Biochemist: How does a binder grip a surface where acidic side chains, which are costly to strip of water, lie among aromatic and aliphatic ones? That is the problem posed by this MIP18 family-like domain-containing protein from Bacteroidota. The binder is a nanobody, and both chains are numbered sequentially, without an antibody scheme.

The target sequence is: MTFDENDKNYDFQRRAEMVLYEVMDPELMVNIIDLGLVYDIDFPAEDKVHVLMTLTSPFCPMGDAIKMGVTNALEKEFPEIEVEIELTFEPAWNYDFVSPEGMMELQNR

The starting nanobody is: QLQLVESGGGLVQAGGSMRLSCAASRNIGGYTMGWHRQAPGKQRELVAKIVSVTTFYADSVKGRFTISRDNTKNTVYLQMNSLKVEDTAVYYCAAKPYPGSGYYWGQGTQVTVSS

Modelled complex:
């Protein structure tokens, strides 16, 4: 993901991204960052993180599990933070969003 | 590629208001749209952005500036109220695609706030 290095929250955004590499899609067994499911990460307040993300389909049965994984990972890294997750399908996810690393993992699973 | 064209800048007295517009060359759904500014001798700073339906503001402009967008017109706005001399800067429209790398930048529009 790309963050603006002139953003006052740049270091927090990078920390959040690194933690979200630990969150797996339980069906594909690839982390959600390499799958291209996370569209953006922002800090609208010192005690709030906003994650804009998608799912591989609007009907993905694993959506709640992934959202809980995101919440848990961020709460562990940022104690007492409020986690706000916004789902969007604009744009809808597609395989072109998968990183080279994610594609290698999909081939090896 | 996405092109961004800012308009609406100029000279305004302190306490006044001004509205900036940013016209995009294509649909802006699937982009984070934002306004940045660079004052003389300072680094470019984020002023405001829209991430999907959520807005974000720099502390220095909260309560005075409002970002909005009209996806049907592919246009982003910055309403600036209660302007201060320290708001003097070149204002840039920016777009970041979801997901992807890099930013698209406009050429900028000068805002000058006189006392």
């Amino acid at each position: 993901m790309t963050f603006d290095e002139n953003d006052k929250n740049y270091d927090f955004q990078r920390r959040a991204e690194m933690v979200l590499y630990e969150v797996m899609d339980p069906e594909l067994m690839v982390n959600i960052i390499d799958l291209g499911l996370v569209y953006d990460i922002d800090f609208p307040a010192e005690d709030k993180v906003h994650v804009l993300m998608t799912l591989t389909s609007p009907f993905c049965p694993m959506g709640d599990a992934i959202k809980m994984g995101v919440t848990n990972a961020l709460e562990k890294e940022f104690p007492e933070i409020e986690v706000e997750i916004e789902l969007t399908f604009e744009p809808a996810w597609n395989y072109d969003f998968v990183s080279p690393e994610g594609m290698m993992e999909l081939q090896n699973r | 590629q996405l092109q961004l064209v800012e308009s609406g800048g100029g000279l305004v007295q302190a306490g006044g208001s001004m509205r900036l517009s940013c016209a995009a060359s294509r649909n802006i759904g699937g982009y984070t749209m934002g306004w940045h500014r660079q004052a003389p001798g300072k680094q470019r700073e984020l002023v405001a952005k829209i991430v999907s339906v959520t807005t974000f503001y720099a502390d220095s402009v909260k309560g005075r500036f409002t970002i909005s967008r009209d996806n049907t017109k592919n246009t982003v706005y910055l309403q600036m109220n209660s302007l201060k001399v320290e708001d003097t800067a070149v204002y840039y429209c920016a777009a970041k695609p979801y997901p992807g790398s890099g930013y698209y930048w406009g050429q900028g529009t000068q805002v000058t706030v006189s006392s």

Structural biologist: Every structure and binding outcome here is a computer prediction, with nothing measured. Each candidate is compared with the parent sequence, meaning the best design so far.

Biochemist: If we swap Val53 to Tyr in CDR2, does the binder hold on any differently?

Structural biologist: Not really; predicted binding is about the same. Valine only grazes the target's Glu86, and the larger tyrosine does no more. Valine stays.

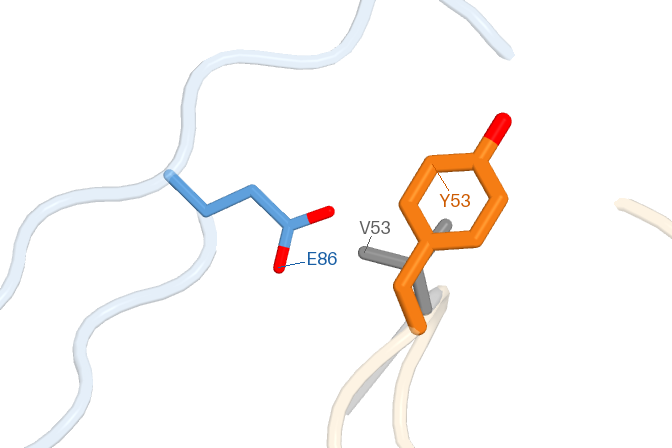
Val53 to Tyr beside target Glu86, with the old side chain gray, the new one orange and target residues blue. Each close-up shows one of several predicted models, with close polar atoms joined by dashes; the text counts only contacts that most of the models share.

Biochemist: Is the effect of Pro99 to Val, in CDR3, positive, negative or null?

Structural biologist: Positive for predicted affinity, so this becomes the parent sequence. Both residues rest against the target's Tyr39 and Phe97, an aromatic patch suited to nonpolar side chains. Elsewhere, binder Thr32 and Lys96 lose polar links to target Asp40, and binder Lys49 loses its salt bridge to Asp7. The contacts don't explain the gain.

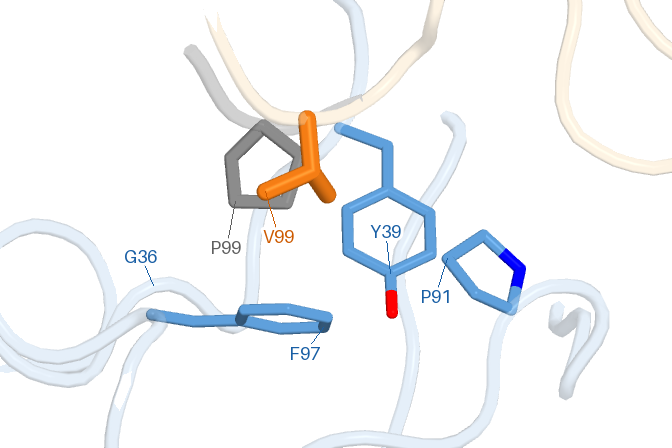
Pro99 to Val with target Tyr39, Pro91 and Phe97.

Biochemist: Is the binder improved by Gly29 to His in CDR1?

Structural biologist: It appears not; modelled binding worsens, and glycine stays. Histidine turns a glancing contact with the target's loop residue Glu90 into a hydrogen bond, and binder Lys49 regains target Asp7. Perhaps losing glycine's backbone freedom costs more than these contacts repay.

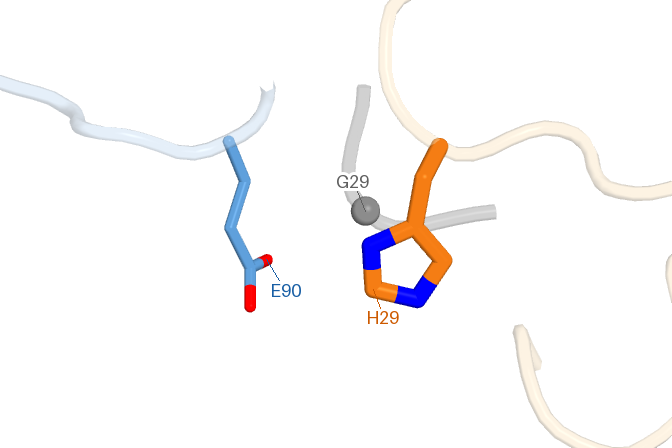
Gly29 to His beside target Glu90.

Biochemist: Is binding diminished by Ser52 to Met in CDR2?

Structural biologist: No, it is predicted to be about level, so serine remains. Methionine keeps serine's contact with target Leu52 and trades the hydrogen bond to Glu86 for packing along Glu86, Leu87 and Thr88. Other packing rearranges, and binder Lys96 loses its bond to target Thr2. Gains and losses may cancel.

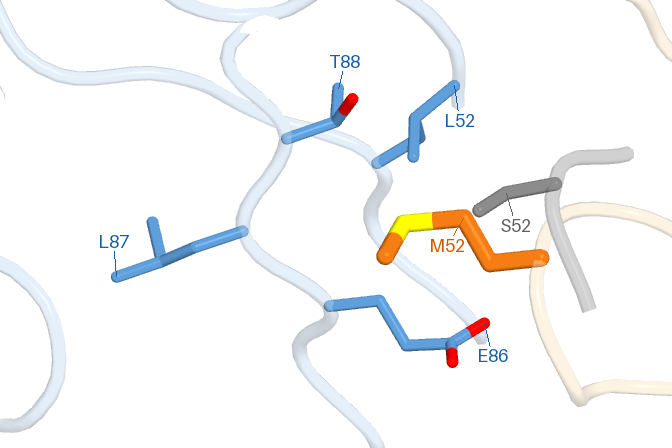
Ser52 to Met with target Leu52, Glu86, Leu87 and Thr88.

Biochemist: Do Lys49 to Ile and Ser52 to Glu in CDR2, with Tyr98 to Pro in CDR3, make a weaker or stronger partner?

Structural biologist: Far weaker, the prediction says, and it is dropped. The candidate has no reliable placement, so only the old contacts can guide us. Lys49 pairs with target Asp42, Ser52 bonds to Glu86, and Tyr98 lies against Tyr39, Leu52 and Pro91. Removing the charge, putting an acid near an acid and losing the ring could each hurt.

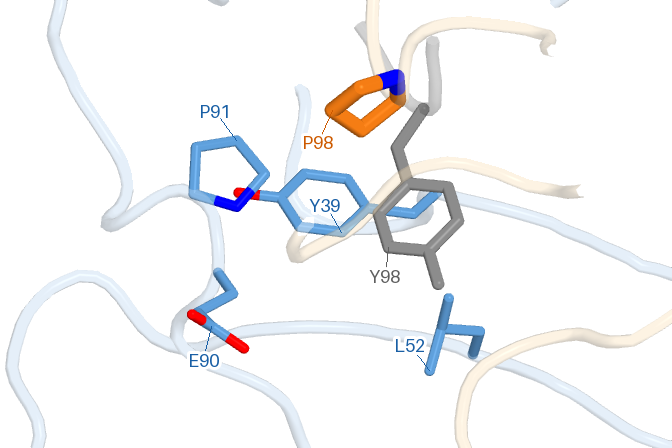
Tyr98 to Pro, overlaid on the parent's pose, with target Tyr39, Leu52 and Pro91.

Biochemist: With Phe56 to Tyr in CDR2, plus Val99 to Pro and Tyr103 to Trp in CDR3, does it bind more tightly than the parent sequence?

Structural biologist: No, much less tightly in the model, so none is kept. The binder shifts: its residue 56 keeps target Pro44 but loses Asp42 and Phe43, residue 99 loses Phe97, and Tyr98 leaves Tyr39 and Leu52. Trp103 reaches target Asp4, where tyrosine had no stable contact. Lost packing is a plausible cause, though no single swap can be blamed.

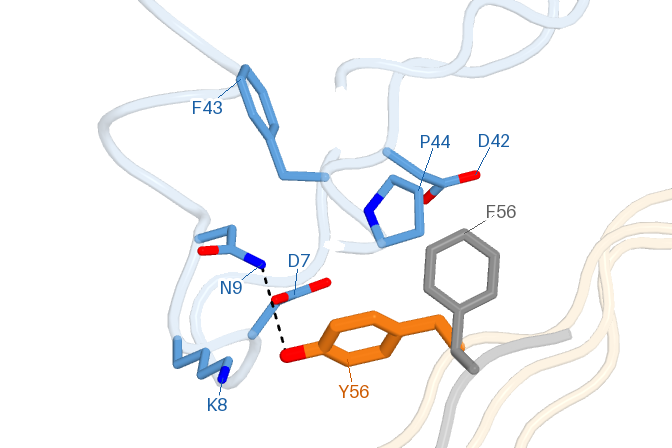
Phe56 to Tyr with target Asp42, Phe43 and Pro44.

Biochemist: Does Gly30 to Ala in CDR1 change the binder's hold?

Structural biologist: Not really; the computed hold is much as before. Glycine skims the target's Glu90 and Pro91, and alanine's methyl settles on Pro91, apparently too small an addition to matter. The parent sequence stands.

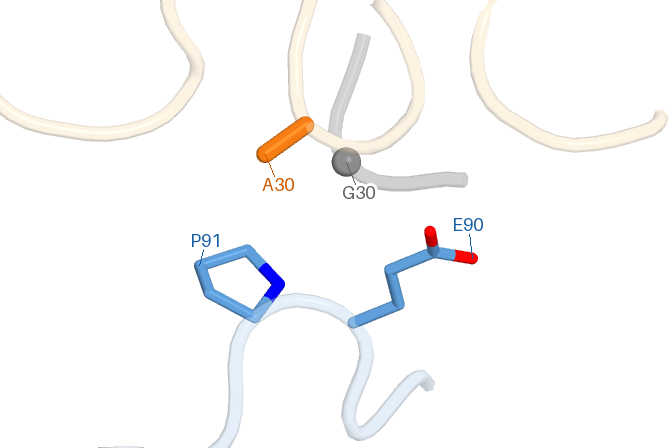
Gly30 to Ala beside target Glu90 and Pro91.

Biochemist: What is the effect on affinity of Phe56 to Asp?

Structural biologist: Negative, by prediction, so phenylalanine stays. Its ring covers the target's Asp42, Phe43 and Pro44, whereas aspartate puts a negative charge close to Asp42. Repulsion and lost packing probably outweigh the restored bridge from binder Lys49 to target Asp7.

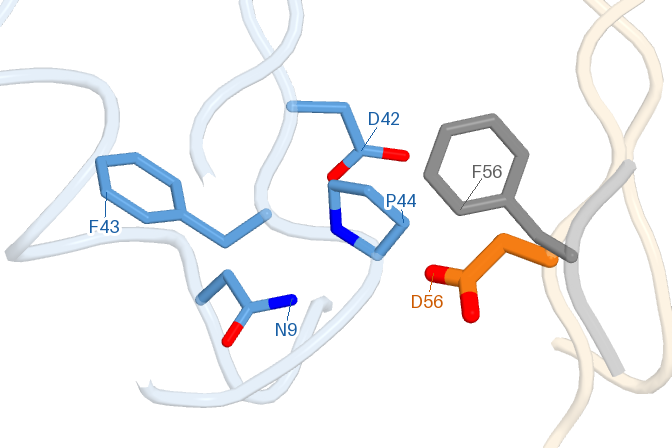
Phe56 to Asp with target Asp42, Phe43 and Pro44.

Biochemist: Is the binder improved by Gly29 to His, Thr54 to Arg and Tyr98 to Phe, one in each CDR?

Structural biologist: It appears not; expected binding worsens, and all three are discarded. His29 bonds to target Glu90 and packs there and on Pro91. Arg54 keeps threonine's contacts with target His50 and adds a salt bridge to Glu84, while Phe98 retains tyrosine's packing partners. These contacts don't account for the decline, although His29 is also unfavorable alone.

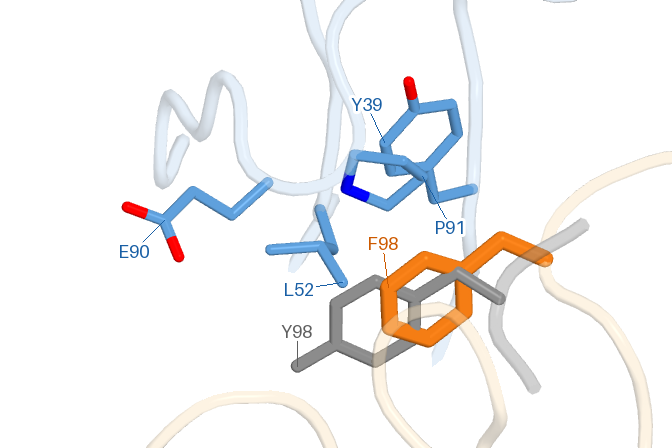
Tyr98 to Phe with target Tyr39, Leu52, Glu90 and Pro91.

Biochemist: Is binding diminished in the Ser52 to Trp candidate?

Structural biologist: Yes, predicted binding is diminished, and serine stays. Tryptophan spreads over the target's Leu52, Glu86, Thr88 and Glu90 but gives up the hydrogen bond to Glu86. Methionine loses that bond without penalty, so I suspect the rigid, bulky ring fits poorly between the acids.

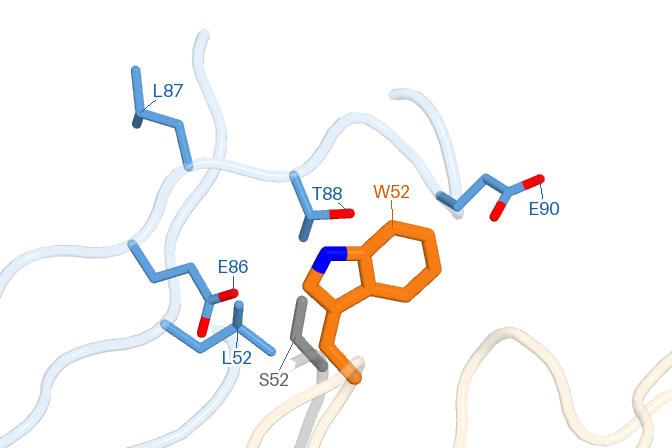
Ser52 to Trp with target Leu52, Glu86, Thr88 and Glu90.

Biochemist: Is a candidate with Lys49 to Pro, Val53 to Ile and Tyr98 to Phe a weaker or stronger partner?

Structural biologist: Much weaker, as computed, and it is set aside. Its position on the target is too uncertain to read contacts. Proline cannot replace lysine's salt bridge to target Asp42 and may distort the backbone. The other swaps are chemically milder, but their share is unknown.

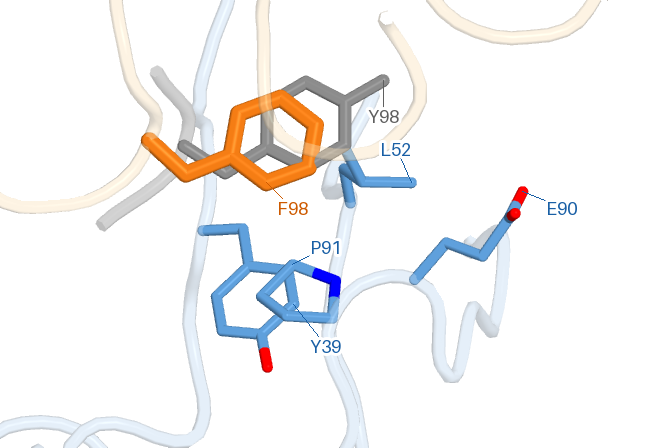
Tyr98 to Phe, overlaid on the parent's pose, with target Tyr39, Leu52 and Pro91.

Biochemist: Do Lys49 to Thr, Ser52 to Thr and Tyr98 to Arg give tighter binding than the parent sequence?

Structural biologist: No, far looser predicted binding, so nothing carries forward. Again no trustworthy arrangement emerges. Thr52 preserves a hydroxyl, but the charge facing target Asp42 is gone, and arginine may be a poor match for the largely nonpolar patch of Tyr39, Leu52 and Pro91.

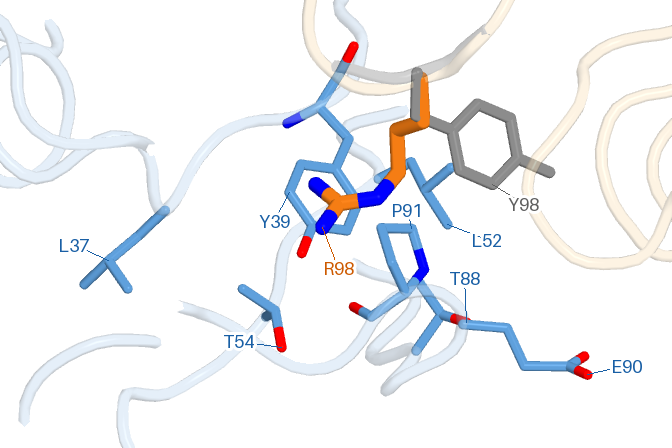
Tyr98 to Arg, overlaid on the parent's pose, with target Tyr39, Leu52, Glu90 and Pro91.

Biochemist: If we swap Gly29 to Asp, does the binder hold on any differently?

Structural biologist: Yes, it is predicted to lose hold, so glycine remains. Aspartate, like glycine, hardly meets target Glu90. Like charges might contribute, but histidine also fares worse here, which suggests the loop benefits from glycine itself.

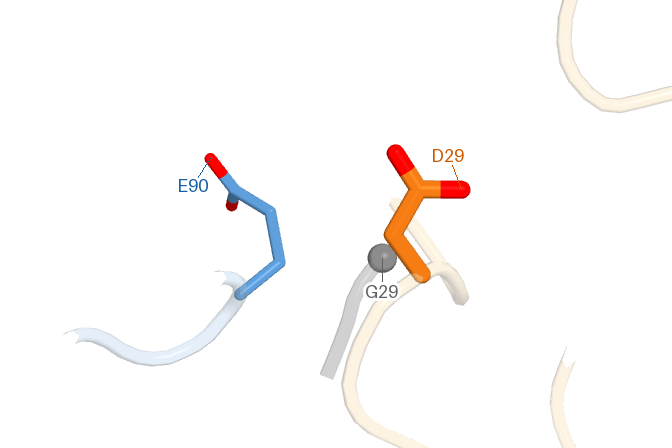
Gly29 to Asp beside target Glu90.

Biochemist: Take Val53 to Thr and Thr55 to Ile in CDR2, with Lys96 to Arg in CDR3. Positive, negative or null?

Structural biologist: Positive for modelled affinity, and all three enter the parent sequence. Thr53 hydrogen-bonds to target Glu86 through backbone and side chain, where valine only brushed it. Arg96 exchanges lysine's bond to the target's Thr2 backbone for one to the Tyr39 backbone, and forms a salt bridge with Asp40; its broad guanidinium group can serve several partners. Binder Arg44 and Tyr103 also engage target Asp4. Residue 55 has no lasting contact either way, and the credit can't be divided.

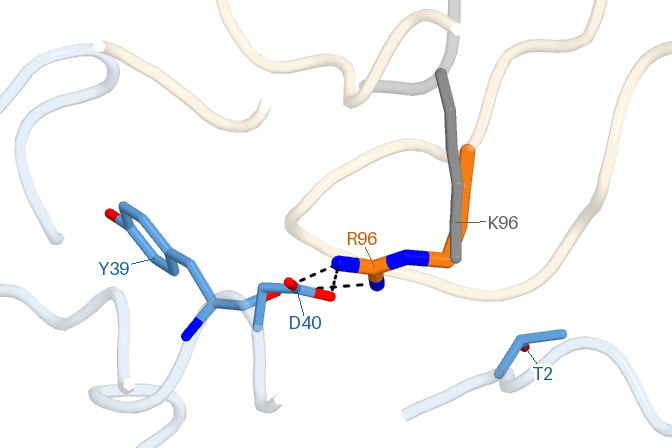
Lys96 to Arg with target Thr2, Tyr39 and Asp40.

Biochemist: Is the binder improved by Thr54 to Ser?

Structural biologist: It appears so in the prediction, and serine is carried forward. Both residues hydrogen-bond to His50 and Glu86 on the target's strands and lean on His50. Binder Thr32 regains its bond to target Asp40, and Tyr103 picks up target Phe3. Removing the methyl may let the interface settle, though the local contacts show no difference.

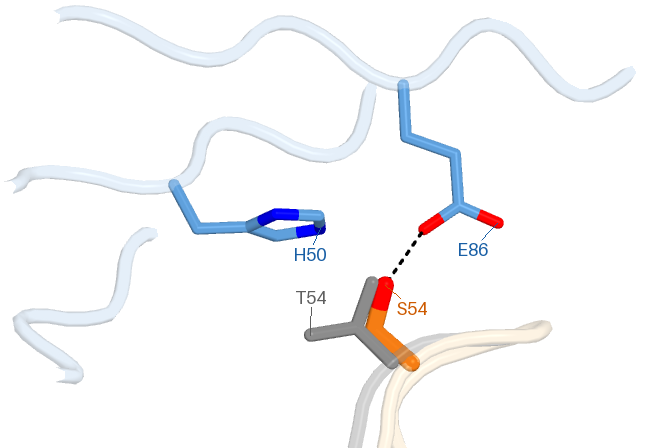
Thr54 to Ser with target His50 and Glu86.

Biochemist: Is binding diminished by Val51 to Phe in CDR2, together with Phe56 to Ser and Tyr98 to Phe?

Structural biologist: Yes, greatly diminished in the model; the parent sequence stands. Phe51 adds target Asp42 and His50 to valine's Asp40 and Leu52, and Phe98 packs as tyrosine does. Ser56 bonds to target Asp42 but abandons the ring's packing there and on Pro44 and His50, while binder Ser54 loses its hydrogen bonds. Disruption around target His50 may be responsible.

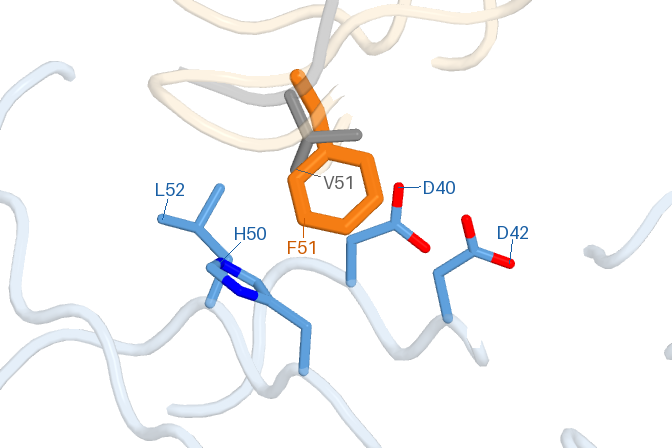
Val51 to Phe with target Asp40, Asp42, His50 and Leu52.

Biochemist: Does Thr32 to Ile in CDR1, with Val51 to Leu and Phe56 to Leu, make a weaker or stronger partner?

Structural biologist: Stronger, it appears from the prediction, and this becomes the parent sequence. Ile32 packs against target Asp40 in place of a hydrogen bond. Leu51 leaves Asp40 to lie on the target's Tyr39, Leu52 and Pro91, a good chemical match, and Leu56 keeps Pro44 and His50 while releasing Asp42. The binder shifts, so its framework Arg44 pairs backbone to backbone with target Asn6 and Lys8, while Ser52 and Thr53 lose bonds to Glu86. The gain may belong to the whole rearrangement.

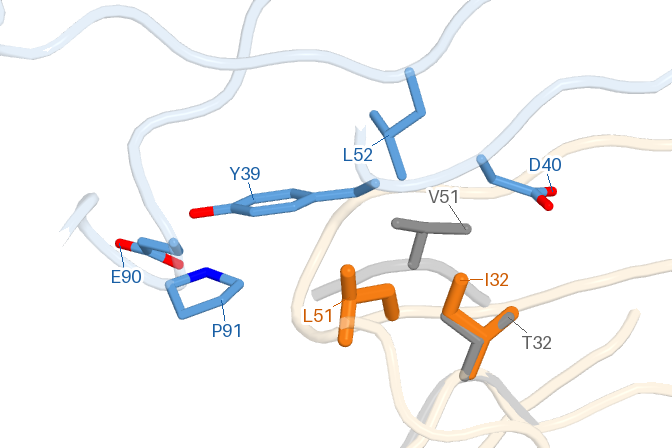
Val51 to Leu and Thr32 to Ile, with the old binder overlaid on the new pose, beside target Tyr39, Asp40, Leu52 and Pro91.

Biochemist: Does the Thr53 to Val candidate bind more tightly than that?

Structural biologist: No, about as tightly, as computed, so threonine stays. After the shift it only skirts target Glu90, and valine packs there to no clear benefit. The hydroxyl seems dispensable in this arrangement.

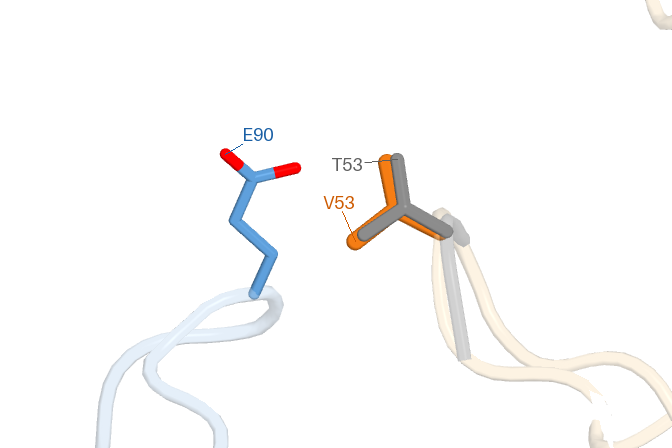
Thr53 to Val beside target Glu90.

Biochemist: If we swap Ile32 to Thr, Lys49 to Leu and Tyr98 to Phe, does the hold change?

Structural biologist: Yes, the predicted hold is far weaker, and the swaps are dropped. Leu49 touches target Asp42 but cannot replace lysine's salt bridges to Asp40 and Asp42. The binder moves, Thr32 scarcely reaches target Asp40, and Phe98 keeps Pro91 while losing Tyr39 and Phe97. Lost charge pairing and lost packing probably both contribute.

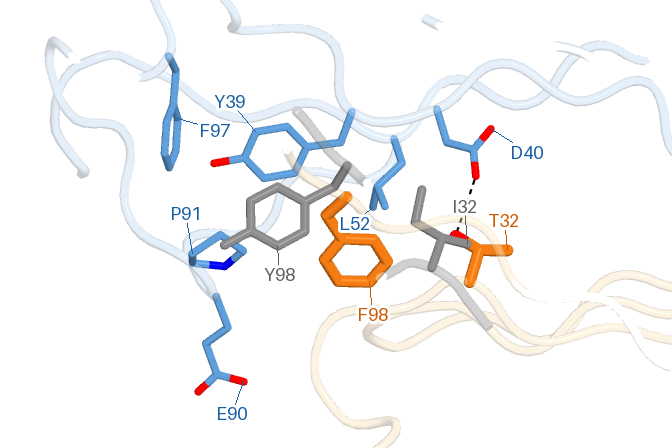
Tyr98 to Phe and Ile32 to Thr with target Tyr39, Asp40, Pro91 and Phe97.

Biochemist: Which design comes out best overall?

Structural biologist: The one carrying Thr32 to Ile, Val51 to Leu, Val53 to Thr, Thr54 to Ser, Thr55 to Ile, Phe56 to Leu, Lys96 to Arg and Pro99 to Val. It is predicted to bind far better than the start, with a confidently modelled interface.

Its sequence is: QLQLVESGGGLVQAGGSMRLSCAASRNIGGYIMGWHRQAPGKQRELVAKILSTSILYADSVKGRFTISRDNTKNTVYLQMNSLKVEDTAVYYCAARPYVGSGYYWGQGTQVTVSS

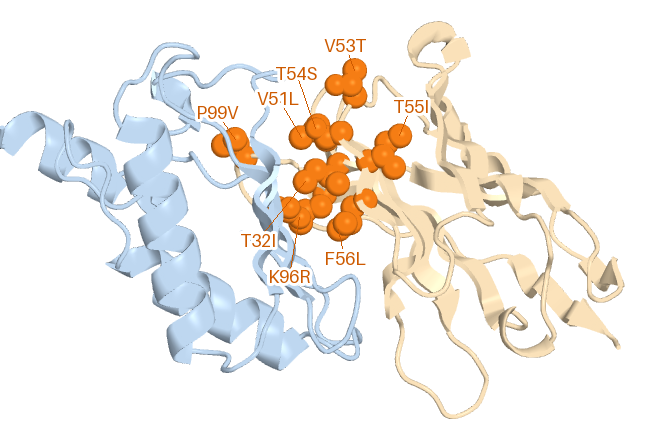
The whole final complex, with the target pale blue, the binder pale orange and side chains that differ from the start as orange spheres.

Biochemist: So what does this target want from a binder?

Structural biologist: The predictions favor positive charge facing the target's Asp40 and Asp42, supplied by binder Lys49 and Arg96. Beside that, they favor hydrophobic cover: binder Leu51, Tyr98 and Val99 over the target's Tyr39, Leu52, Pro91 and Phe97, and binder Leu56 on Pro44 and His50. Small hydroxyl side chains suit binder positions 52 and 54, which bond to target Glu90 and Glu86 respectively, while binder Arg44 and Tyr103 hold the target's N-terminal loop. Only Val99 and Ser54 show their benefit as single swaps.

The predictions disfavor histidine or aspartate in place of binder Gly29, tryptophan at 52 and an acid at 56. Every candidate that replaces Lys49 or Tyr98 also fares worse, though always alongside other swaps, so keeping both is the cautious choice. Avoid adding bulk merely to gain contacts, since extra contacts here often bring no better predicted binding.